A tryptophan on one of the target's helices, set among leucines and phenylalanines with arginines nearby, marked the site studied here. The target was phytoene synthase from Ponticaulis, an enzyme of carotenoid biosynthesis, and the binder was a 93-residue helical minibinder. All structures and outcomes were predicted, not measured, and real binding may differ.

Target sequence: MPETKRKSPDFFKSLNSFARHSHQTIWLATGFLESGQRKRSLMILCLDGEFHRIATTISEAMVAQIRLQWWRDEIENILAGKETQQTDPALSLEGLLLDHDVEPRVILDLINAYDDVIAGDEPDYGGALFRLLMNDAETDETRCANLLGRYFQTTNAGAPDRQSLNGLKQCLQEKNDTRWPWMCLLEFAADWESKAEAHALVRRWRYWKAFLAGEKRLLKKLERL

Starting binder sequence: MSRAEDAYQAQFALFAAAGARTPEESEAILRRLSRSDLAYLFELVDDINEEEGIDPAEYGLAVSDEEFDRMTTDEKIAIIAGQIRVIADDYRR

Structure prediction before any mutation:
């Protein structure tokens, strides 16, 4: 029984391994999503990992920009019914556009954020990433996604944005089951700031406990920051 | 409906079994899991082993996906409980 490669168990096993290595903390939330949302999220993380690699590891800016343009062209190719490359990022893009009905504009916003990284402009790849992860046809979490993405991005850069953190406290007060797995990533806010690295068992345990404990307990924890 | 519930149950079992004082207690905890929960837990354990550089073959606990699928429930539980114990010991180092 041949399956389309982008729907096969082997493909998603590969995506899971990739996301676990490229987005170690964000990946924890994917384990608490329903199956369709988990698959969608793993595809998004695969794309973000590829765009980030292009923007940060290619020394020639023009070469990096050409590579990102190939991804814009690939969006058009997929929508025109042309064959996709059989790489994990290309299959992920195809799955997002065709199986999950992700609007091309939302993916383009992420690509454009990485063009800003290449150009040395003020990028917002955190916000673009979390808008992709947290929004779909039924859900508009744009405000909280922007706050979470900015806090994550600025904290990784060593300059945590306290206004975003204060806004996230409001997102927790608004109780929302759809945003909750992503909001639980804030269990690790202090670890992000200190760059602490914990054993994989401990990281999973902390996320699981935070998920069960609920918004009120996490909010109290954030108030100490 | 989709199932965050399997993720819940498997992860709860992971932590309870890791904290158990005896191998028998670990196995008893895992015996409560459904077949799908055991399969998901095997994936979780495999992920942790990779992240921490733990090789189950060094402990006589390596099994392929094909071998695991052919195992009885008791055999699956014994393998998973053993690997969880190795992970717990690794954490304490």
């Amino acid at each position: 029984m041949p399956e389309t490669k982008r729907k096969s168990p082997d493909f998603f096993k590969s995506l899971n391994s990739f996301a676990r290595h490229s987005h170690q903390t964000i990946w924890l939330a994917t384990g608490f999503l329903e199956s369709g949302q988990r698959k969608r999220s793993l595809m998004i993380l695969c794309l973000d990992g590829e765009f980030h690699r292009i923007a940060t590891t290619i020394s020639e800016a023009m070469v990096a920009q050409i590579r990102l343009q190939w991804w814009r062209d690939e969006i058009e190719n997929i929508l025109a019914g042309k064959e996709t490359q059989q790489t994990d990022p290309a299959l992920s893009l195809e799955g997002l556009l065709l199986d999950h009905d992700v609007e091309p504009r939302v993916i383009l916003d992420l690509i454009n954020a990485y063009d800003d990284v290449i150009a040395g402009d003020e990028p917002d790849y955190g916000g673009a990433l979390f808008r992709l992860l947290m929004n779909d046809a039924e859900t508009d979490e744009t405000r909280c996604a922007n706050l979470l993405g900015r806090y994550f991005q600025t904290t990784n850069a060593g300059a945590p944005d306290r206004q975003s953190l204060n806004g996230l406290k409001q997102c927790l007060q608004e109780k929302n089951d759809t945003r909750w797995p992503w909001m639980c990533l804030l269990e690790f806010a202090a670890d992000w700031e200190s760059k602490a690295e914990a054993h994989a068992l401990v990281r999973r345990w902390r996320y699981w406990k935070a998920f069960l404990a609920g918004e009120k307990r996490l909010l109290k924890k954030l108030e100490r920051l | 409906m989709s199932r965050a519930e399997d993720a819940y149950q498997a992860q709860f079992a992971l932590f309870a079994a890791a904290g158990a004082r005896t191998p028998e207690e670990s196995e008893a905890i895992l015996r409560r899991l459904s077949r799908s929960d055991l399969a998901y837990l095997f994936e979780l354990v495999d992920d942790i082993n990779e992240e921490e550089g733990i090789d189950p073959a060094e402990y006589g606990l390596a099994v392929s996906d094909e071998e695991f699928d052919r195992m009885t429930t008791d055999e699956k539980i014994a393998i998973i409980a053993g690997q969880i114990r190795v992970i717990a010991d690794d954490y304490r180092r």

## Variant 1

Together, Asp47 to Trp and Glu52 to His were expected to weaken the complex greatly. The binder's Asp47 had formed a salt bridge with target Arg20 and a hydrogen bond to target Asn16, while its Glu52 had hydrogen-bonded to the backbone of target Ala200. The variant could not be placed reliably, plausibly because bulky, neutral tryptophan cannot replace the charge pair.

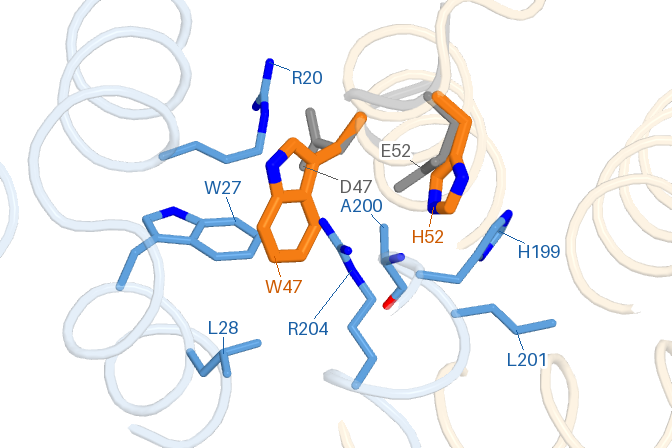
Asp47 to Trp and Glu52 to His laid onto the earlier pose near target Arg20, His199 and Ala200, with old side chains gray, new ones orange and target residues blue. Each close-up shows one of several predicted models, with close polar atoms joined by dashes; the text goes by what most predictions agree on, which may be fewer bonds.

## Variant 2

Phe12 to Ile, Asp47 to Ser and Asp65 to Asn gave much weaker predicted binding than the running best, with no dependable pose. The edits removed an aromatic ring from target Trp208 and neutralized the partners of target Arg20 and Lys13. Any of these losses could have been responsible.

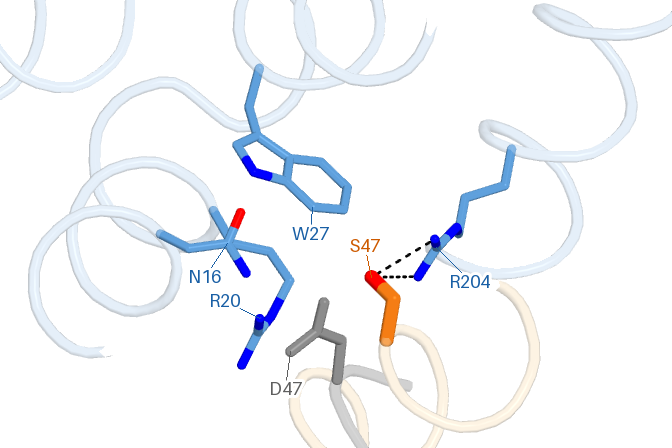
Asp47 to Ser beside target Asn16, Arg20, Trp27 and Arg204.

## Variant 3

For predicted binding, Ala7 to Asp, Glu52 to Ala and Asp65 to Lys were very harmful in combination. The binder's Ala7 had only grazed target Gly31, but its Asp65 had paired with target Lys13, which a lysine would probably repel. Alanine also left little side chain to rest on target His199. The pose became uncertain.

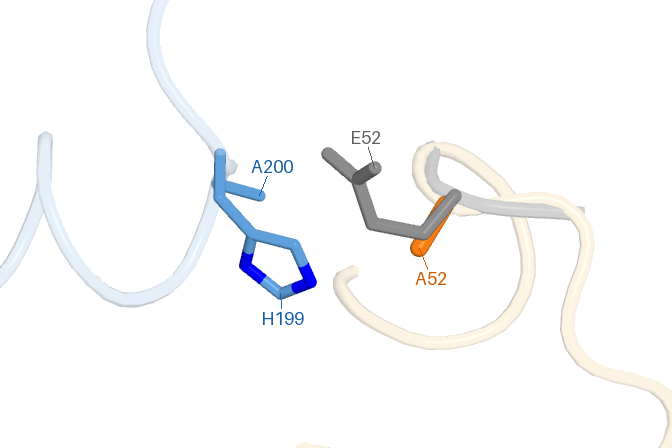
Glu52 to Ala laid onto the earlier pose, with target His199 and Ala200.

## Variant 4

With Gln11 to Val, Phe15 to Trp and Tyr91 to Thr, the modelled binder appeared to bind far less tightly. Its Phe15 had nestled among target Leu201, Arg204, Trp205 and Trp208, where a larger ring may not fit. The other edits shortened side chains that had reached target Phe32, His199 and Val202. No convincing complex emerged.

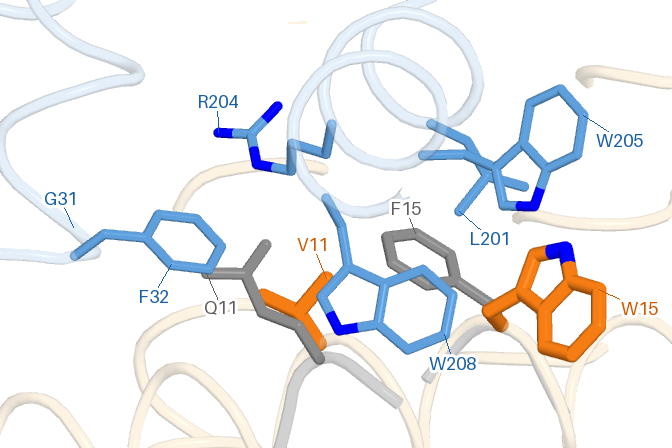
Phe15 to Trp and Gln11 to Val laid onto the earlier pose, near target Phe32, Leu201, Trp205 and Trp208.

## Variant 5

According to the prediction, the variant with Arg3 to Ser and Glu52 to Arg bound about as well as the running best, which was retained. Binder position 3 still brushed target Glu34. The new Arg52 lay against target His199 and Ala200 without the backbone hydrogen bond, while binder Glu50 gained a hydrogen bond to target Ser17. A negative charge at position 52 therefore seemed dispensable.

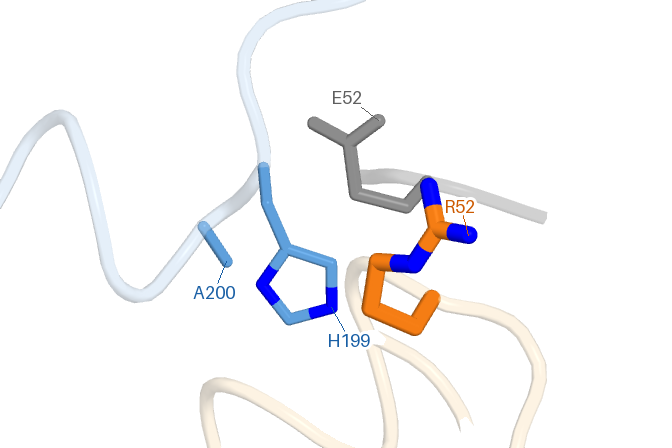
Glu52 to Arg beside target His199 and Ala200.

## Variant 6

Phe12 to Tyr, Glu51 to Met and Glu52 to Lys were expected to destabilize the complex severely, and its geometry was unresolved. The binder's Glu51, in its third helix, had formed salt bridges with target Arg20 and Arg204, which methionine cannot do. This seemed the likeliest cause, although a hydroxyl added near target Trp208 or the new lysine may have contributed.

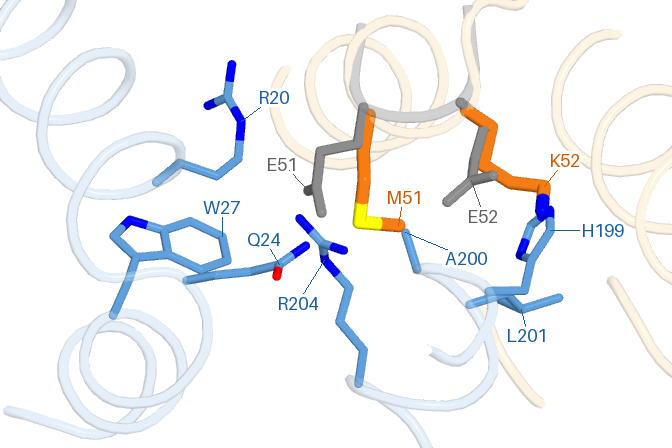
Glu51 to Met and Glu52 to Lys laid onto the earlier pose, near target Arg20, His199 and Arg204.

## Variant 7

Arg3 to Leu, Glu51 to Met and Glu52 to Trp left predicted binding far weaker than in the running best. Target Arg20 and Arg204 again lost their shared acid, and a large ring replaced the glutamate at the target's His199 loop. Without a trustworthy pose, the effects could not be separated.

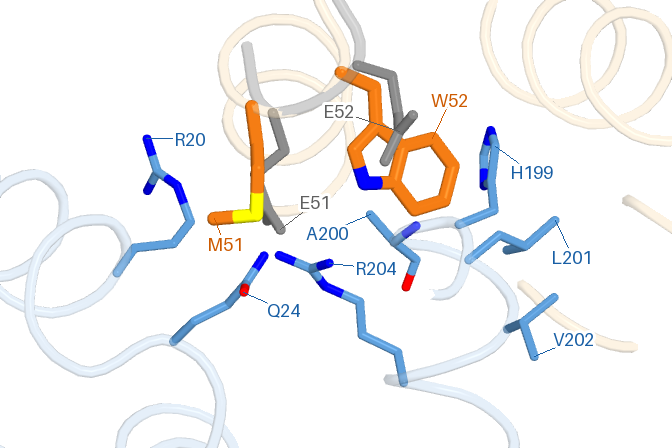
Glu51 to Met and Glu52 to Trp laid onto the earlier pose, near target Arg20, Ala200 and Arg204.

## Variant 8

For modelled binding, Arg3 to His, Ala7 to Tyr and Glu52 to Phe were jointly harmful. Binder positions 3 and 7 had made only glancing contact, and phenylalanine's side chain could not hydrogen-bond to target Ala200. Since arginine had been tolerated without that bond, the added rings may have been the problem, but the pose was too uncertain to tell.

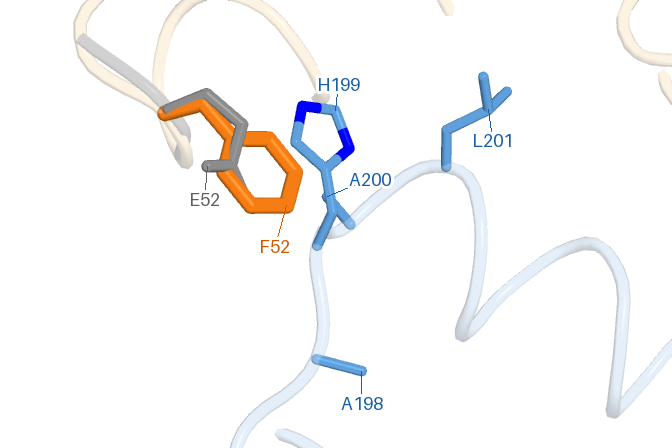
Glu52 to Phe laid onto the earlier pose, near target His199, Ala200 and Leu201.

## Variant 9

With Glu51 to Trp and Glu52 to Ser, the binder appeared in the model to bind much less tightly and had no well-defined position. Tryptophan put uncharged bulk where glutamate had bridged target Arg20 and Arg204, and serine was probably too short to cover target His199.

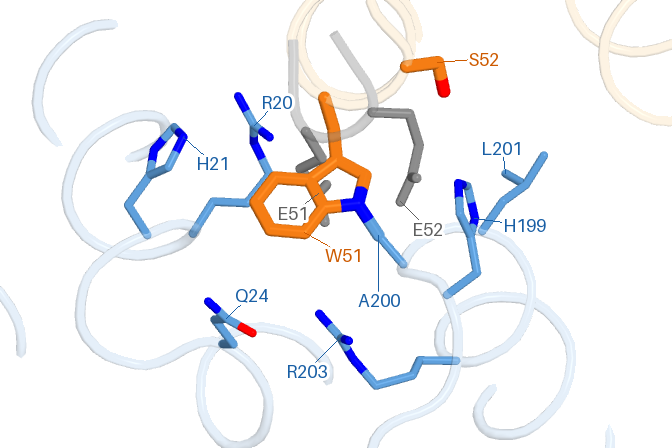
Glu51 to Trp and Glu52 to Ser near target Arg20, His21, His199 and Ala200.

## Variant 10

According to the prediction, the variant with Ala4 to Tyr, Tyr8 to Asn and Gln11 to Tyr bound far better than the running best, and it took over that role. All three edits lay in the binder's first helix. Ala4 had scarcely reached target Phe32, whereas Tyr4 packed against target Phe32, Pro181 and Phe211 and hydrogen-bonded to the backbone of target Asp177.

Binder Asn8 traded contact with target Leu212 for a hydrogen bond to target Trp208. Binder Tyr11 kept the contact with target Phe32 and extended to target Arg204 and Trp208, and binder Glu50 gained a hydrogen bond to target Ser17. Fuller coverage of this aromatic patch probably explained the gain, though no edit was tested alone.

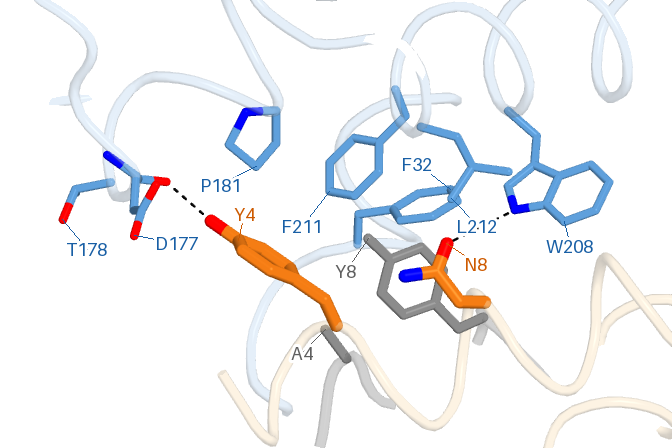
Ala4 to Tyr and Tyr8 to Asn among target Phe32, Asp177, Pro181, Trp208 and Phe211.

## Variant 11

Asp46 to Asn and Tyr91 to Glu, made on the new running best, were expected to weaken the complex sharply. The binder's Asp46 had only skimmed target Lys13, but its Tyr91 had covered target His199, Leu201 and Val202. A carboxylate probably suited that largely nonpolar surface poorly, and no reliable pose was found.

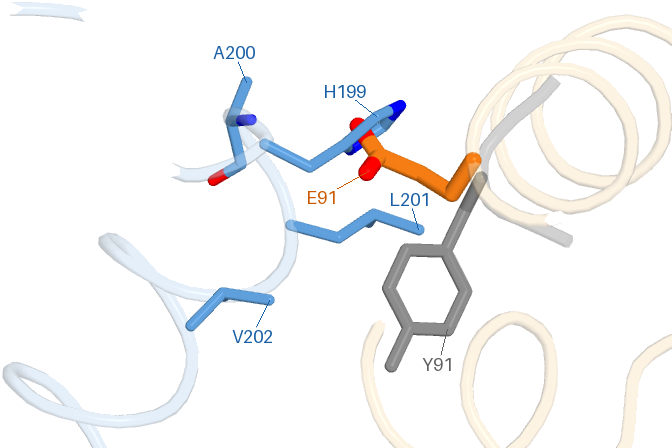
Tyr91 to Glu laid onto the earlier pose, near target His199, Leu201 and Val202.

## Variant 12

Phe15 to Leu and Glu43 to Ala gave far weaker computed binding than the running best, and an unsettled pose. Leucine may have underfilled the space beside target Trp205 and Trp208, while alanine removed a salt bridge with target Arg38.

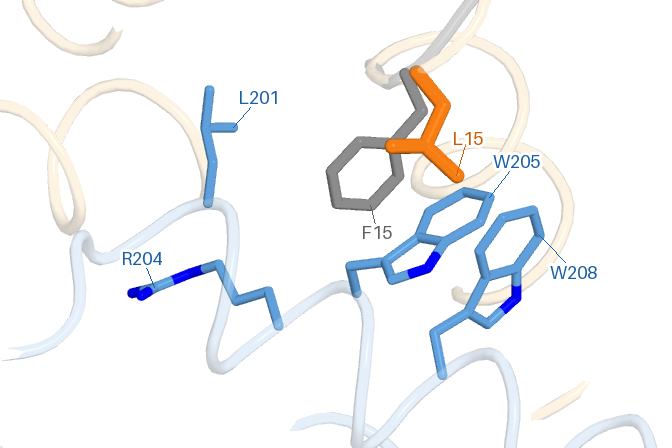
Phe15 to Leu laid onto the earlier pose, among target Leu201, Arg204, Trp205 and Trp208.

## Variant 13

For predicted binding, Arg3 to His with Leu14 to Ile was highly detrimental, leaving no credible pose. The binder's Arg3 had lightly touched the target around Glu34 and Asp177, and its Leu14 had rested on target Leu201. Isoleucine's branching might have disturbed that fit, but the contacts did not explain so large a loss.

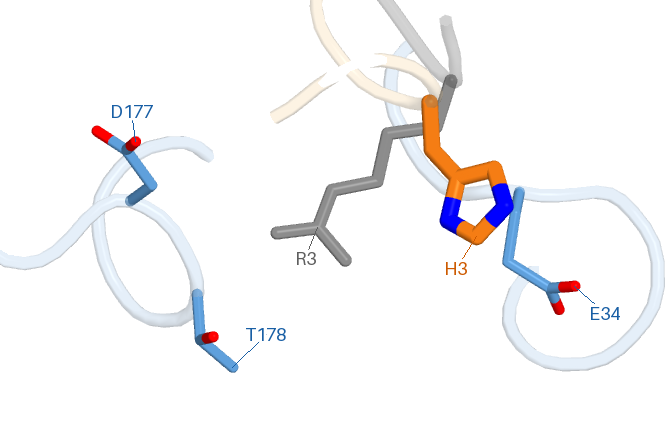
Arg3 to His near target Glu34, Asp177 and Thr178.

## Variant 14

With Met1 to Asn, Gly82 to Ala and Tyr91 to Phe, the modelled binder appeared to bind much less tightly and could not be positioned with confidence. Binder Met1 and Gly82 had made no lasting target contact, and position 91 lost only a hydroxyl near target His199. The contacts offered no clear explanation.

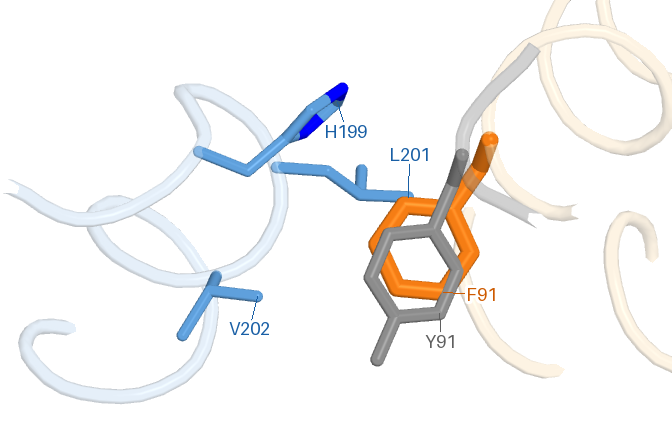
Tyr91 to Phe beside target His199, Leu201 and Val202.

## Variant 15

According to the prediction, the variant with Phe12 to Leu, Glu43 to Thr and Asp90 to Phe bound far worse than the running best. The edits took away the ring against target Trp208, the salt bridge with target Arg38 and a hydrogen bond to target His199. The pose was indeterminate, and any of these could have mattered.

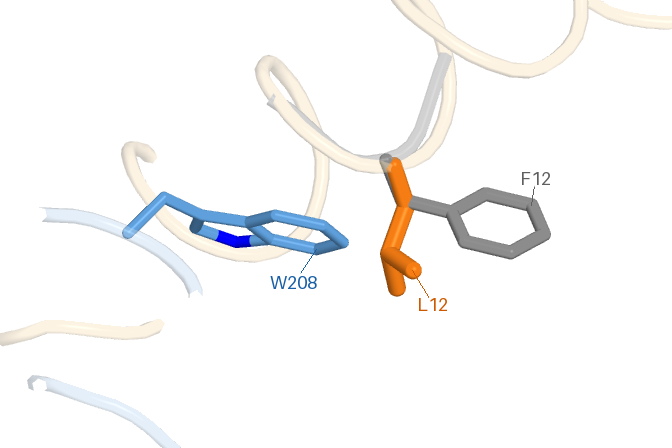
Phe12 to Leu beside target Trp208.

## Variant 16

Glu51 to Ala and Glu52 to Gln were expected to weaken the complex substantially. The binder's Gln52 preserved the glutamate's packing and its hydrogen bond to target Ala200. Its Ala51, however, lost the salt bridges with target Arg20 and Arg204, and binder Asp47 and Glu50 lost their hydrogen bonds to target Asn16 and Ser17. This suggested that Glu51 helped hold the surrounding polar network together.

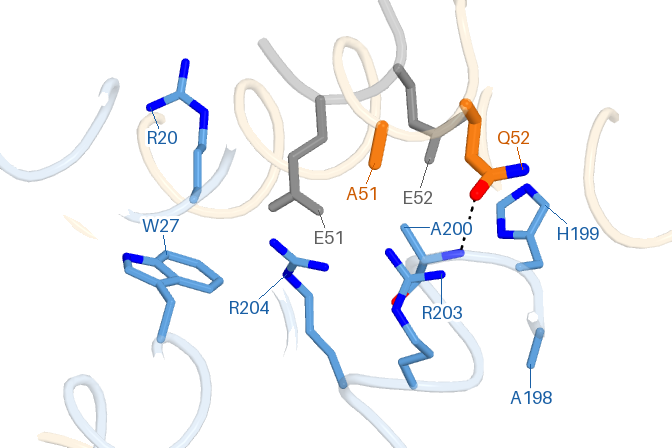
Glu52 to Gln and Glu51 to Ala near target Arg20, His199, Ala200 and Arg204.

## Variant 17

Met1 to Asn and Asp6 to Ile gave tighter predicted binding than the running best, and both edits were kept. Neither binder position made steady contact with the target before or afterward, so the contacts did not account for the improvement.

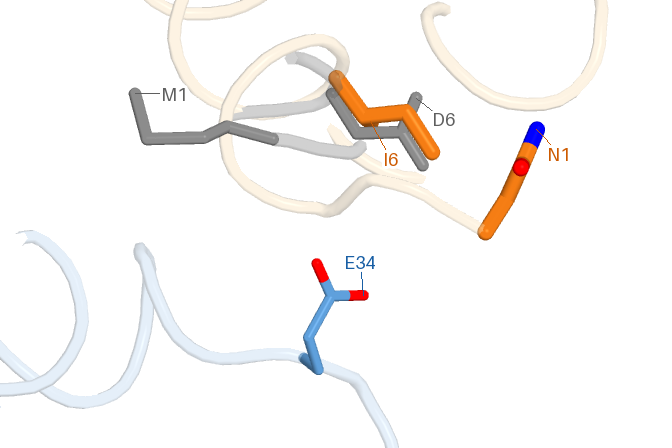
Met1 to Asn and Asp6 to Ile near target Glu34, with the old binder laid onto the new pose.

## Final design and target preferences

Variant 17 was the best design overall, with a confidently modelled interface and far better predicted binding than the start. It carried Met1 to Asn, Ala4 to Tyr, Asp6 to Ile, Tyr8 to Asn and Gln11 to Tyr.

Final binder sequence: NSRYEIANQAYFALFAAAGARTPEESEAILRRLSRSDLAYLFELVDDINEEEGIDPAEYGLAVSDEEFDRMTTDEKIAIIAGQIRVIADDYRR

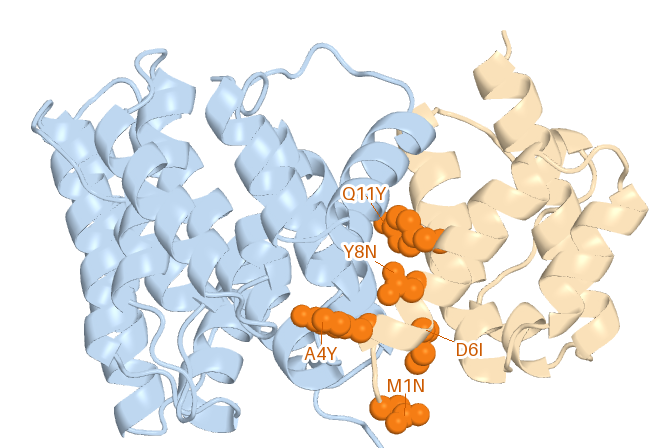
The final complex, with the target pale blue, the binder pale orange and side chains that differ from the start as orange spheres.

The predictions favored aromatic side chains along the binder's first helix: Tyr4 against target Phe211, Tyr11 across target Phe32 and Trp208, and Phe12 and Phe15 beside that tryptophan, with binder Asn8 hydrogen-bonding to it. Binder Leu14, Ile87 and Tyr91 supplied nonpolar cover for target Leu201.

For the target's basic residues, the predictions favored acids: binder Glu51 between target Arg20 and Arg204, Asp47 and Glu50 at target Arg20, Glu43 at target Arg38, and Asp65 at target Lys13. Binder position 52 seemed more flexible in charge, with long polar side chains able to rest on target His199 and Ala200.

The predictions disfavored variants that removed those acids, especially Glu51, or altered binder Phe12, Phe15 or Tyr91, even conservatively. Because every variant combined edits, these preferences remained inferences at any single position.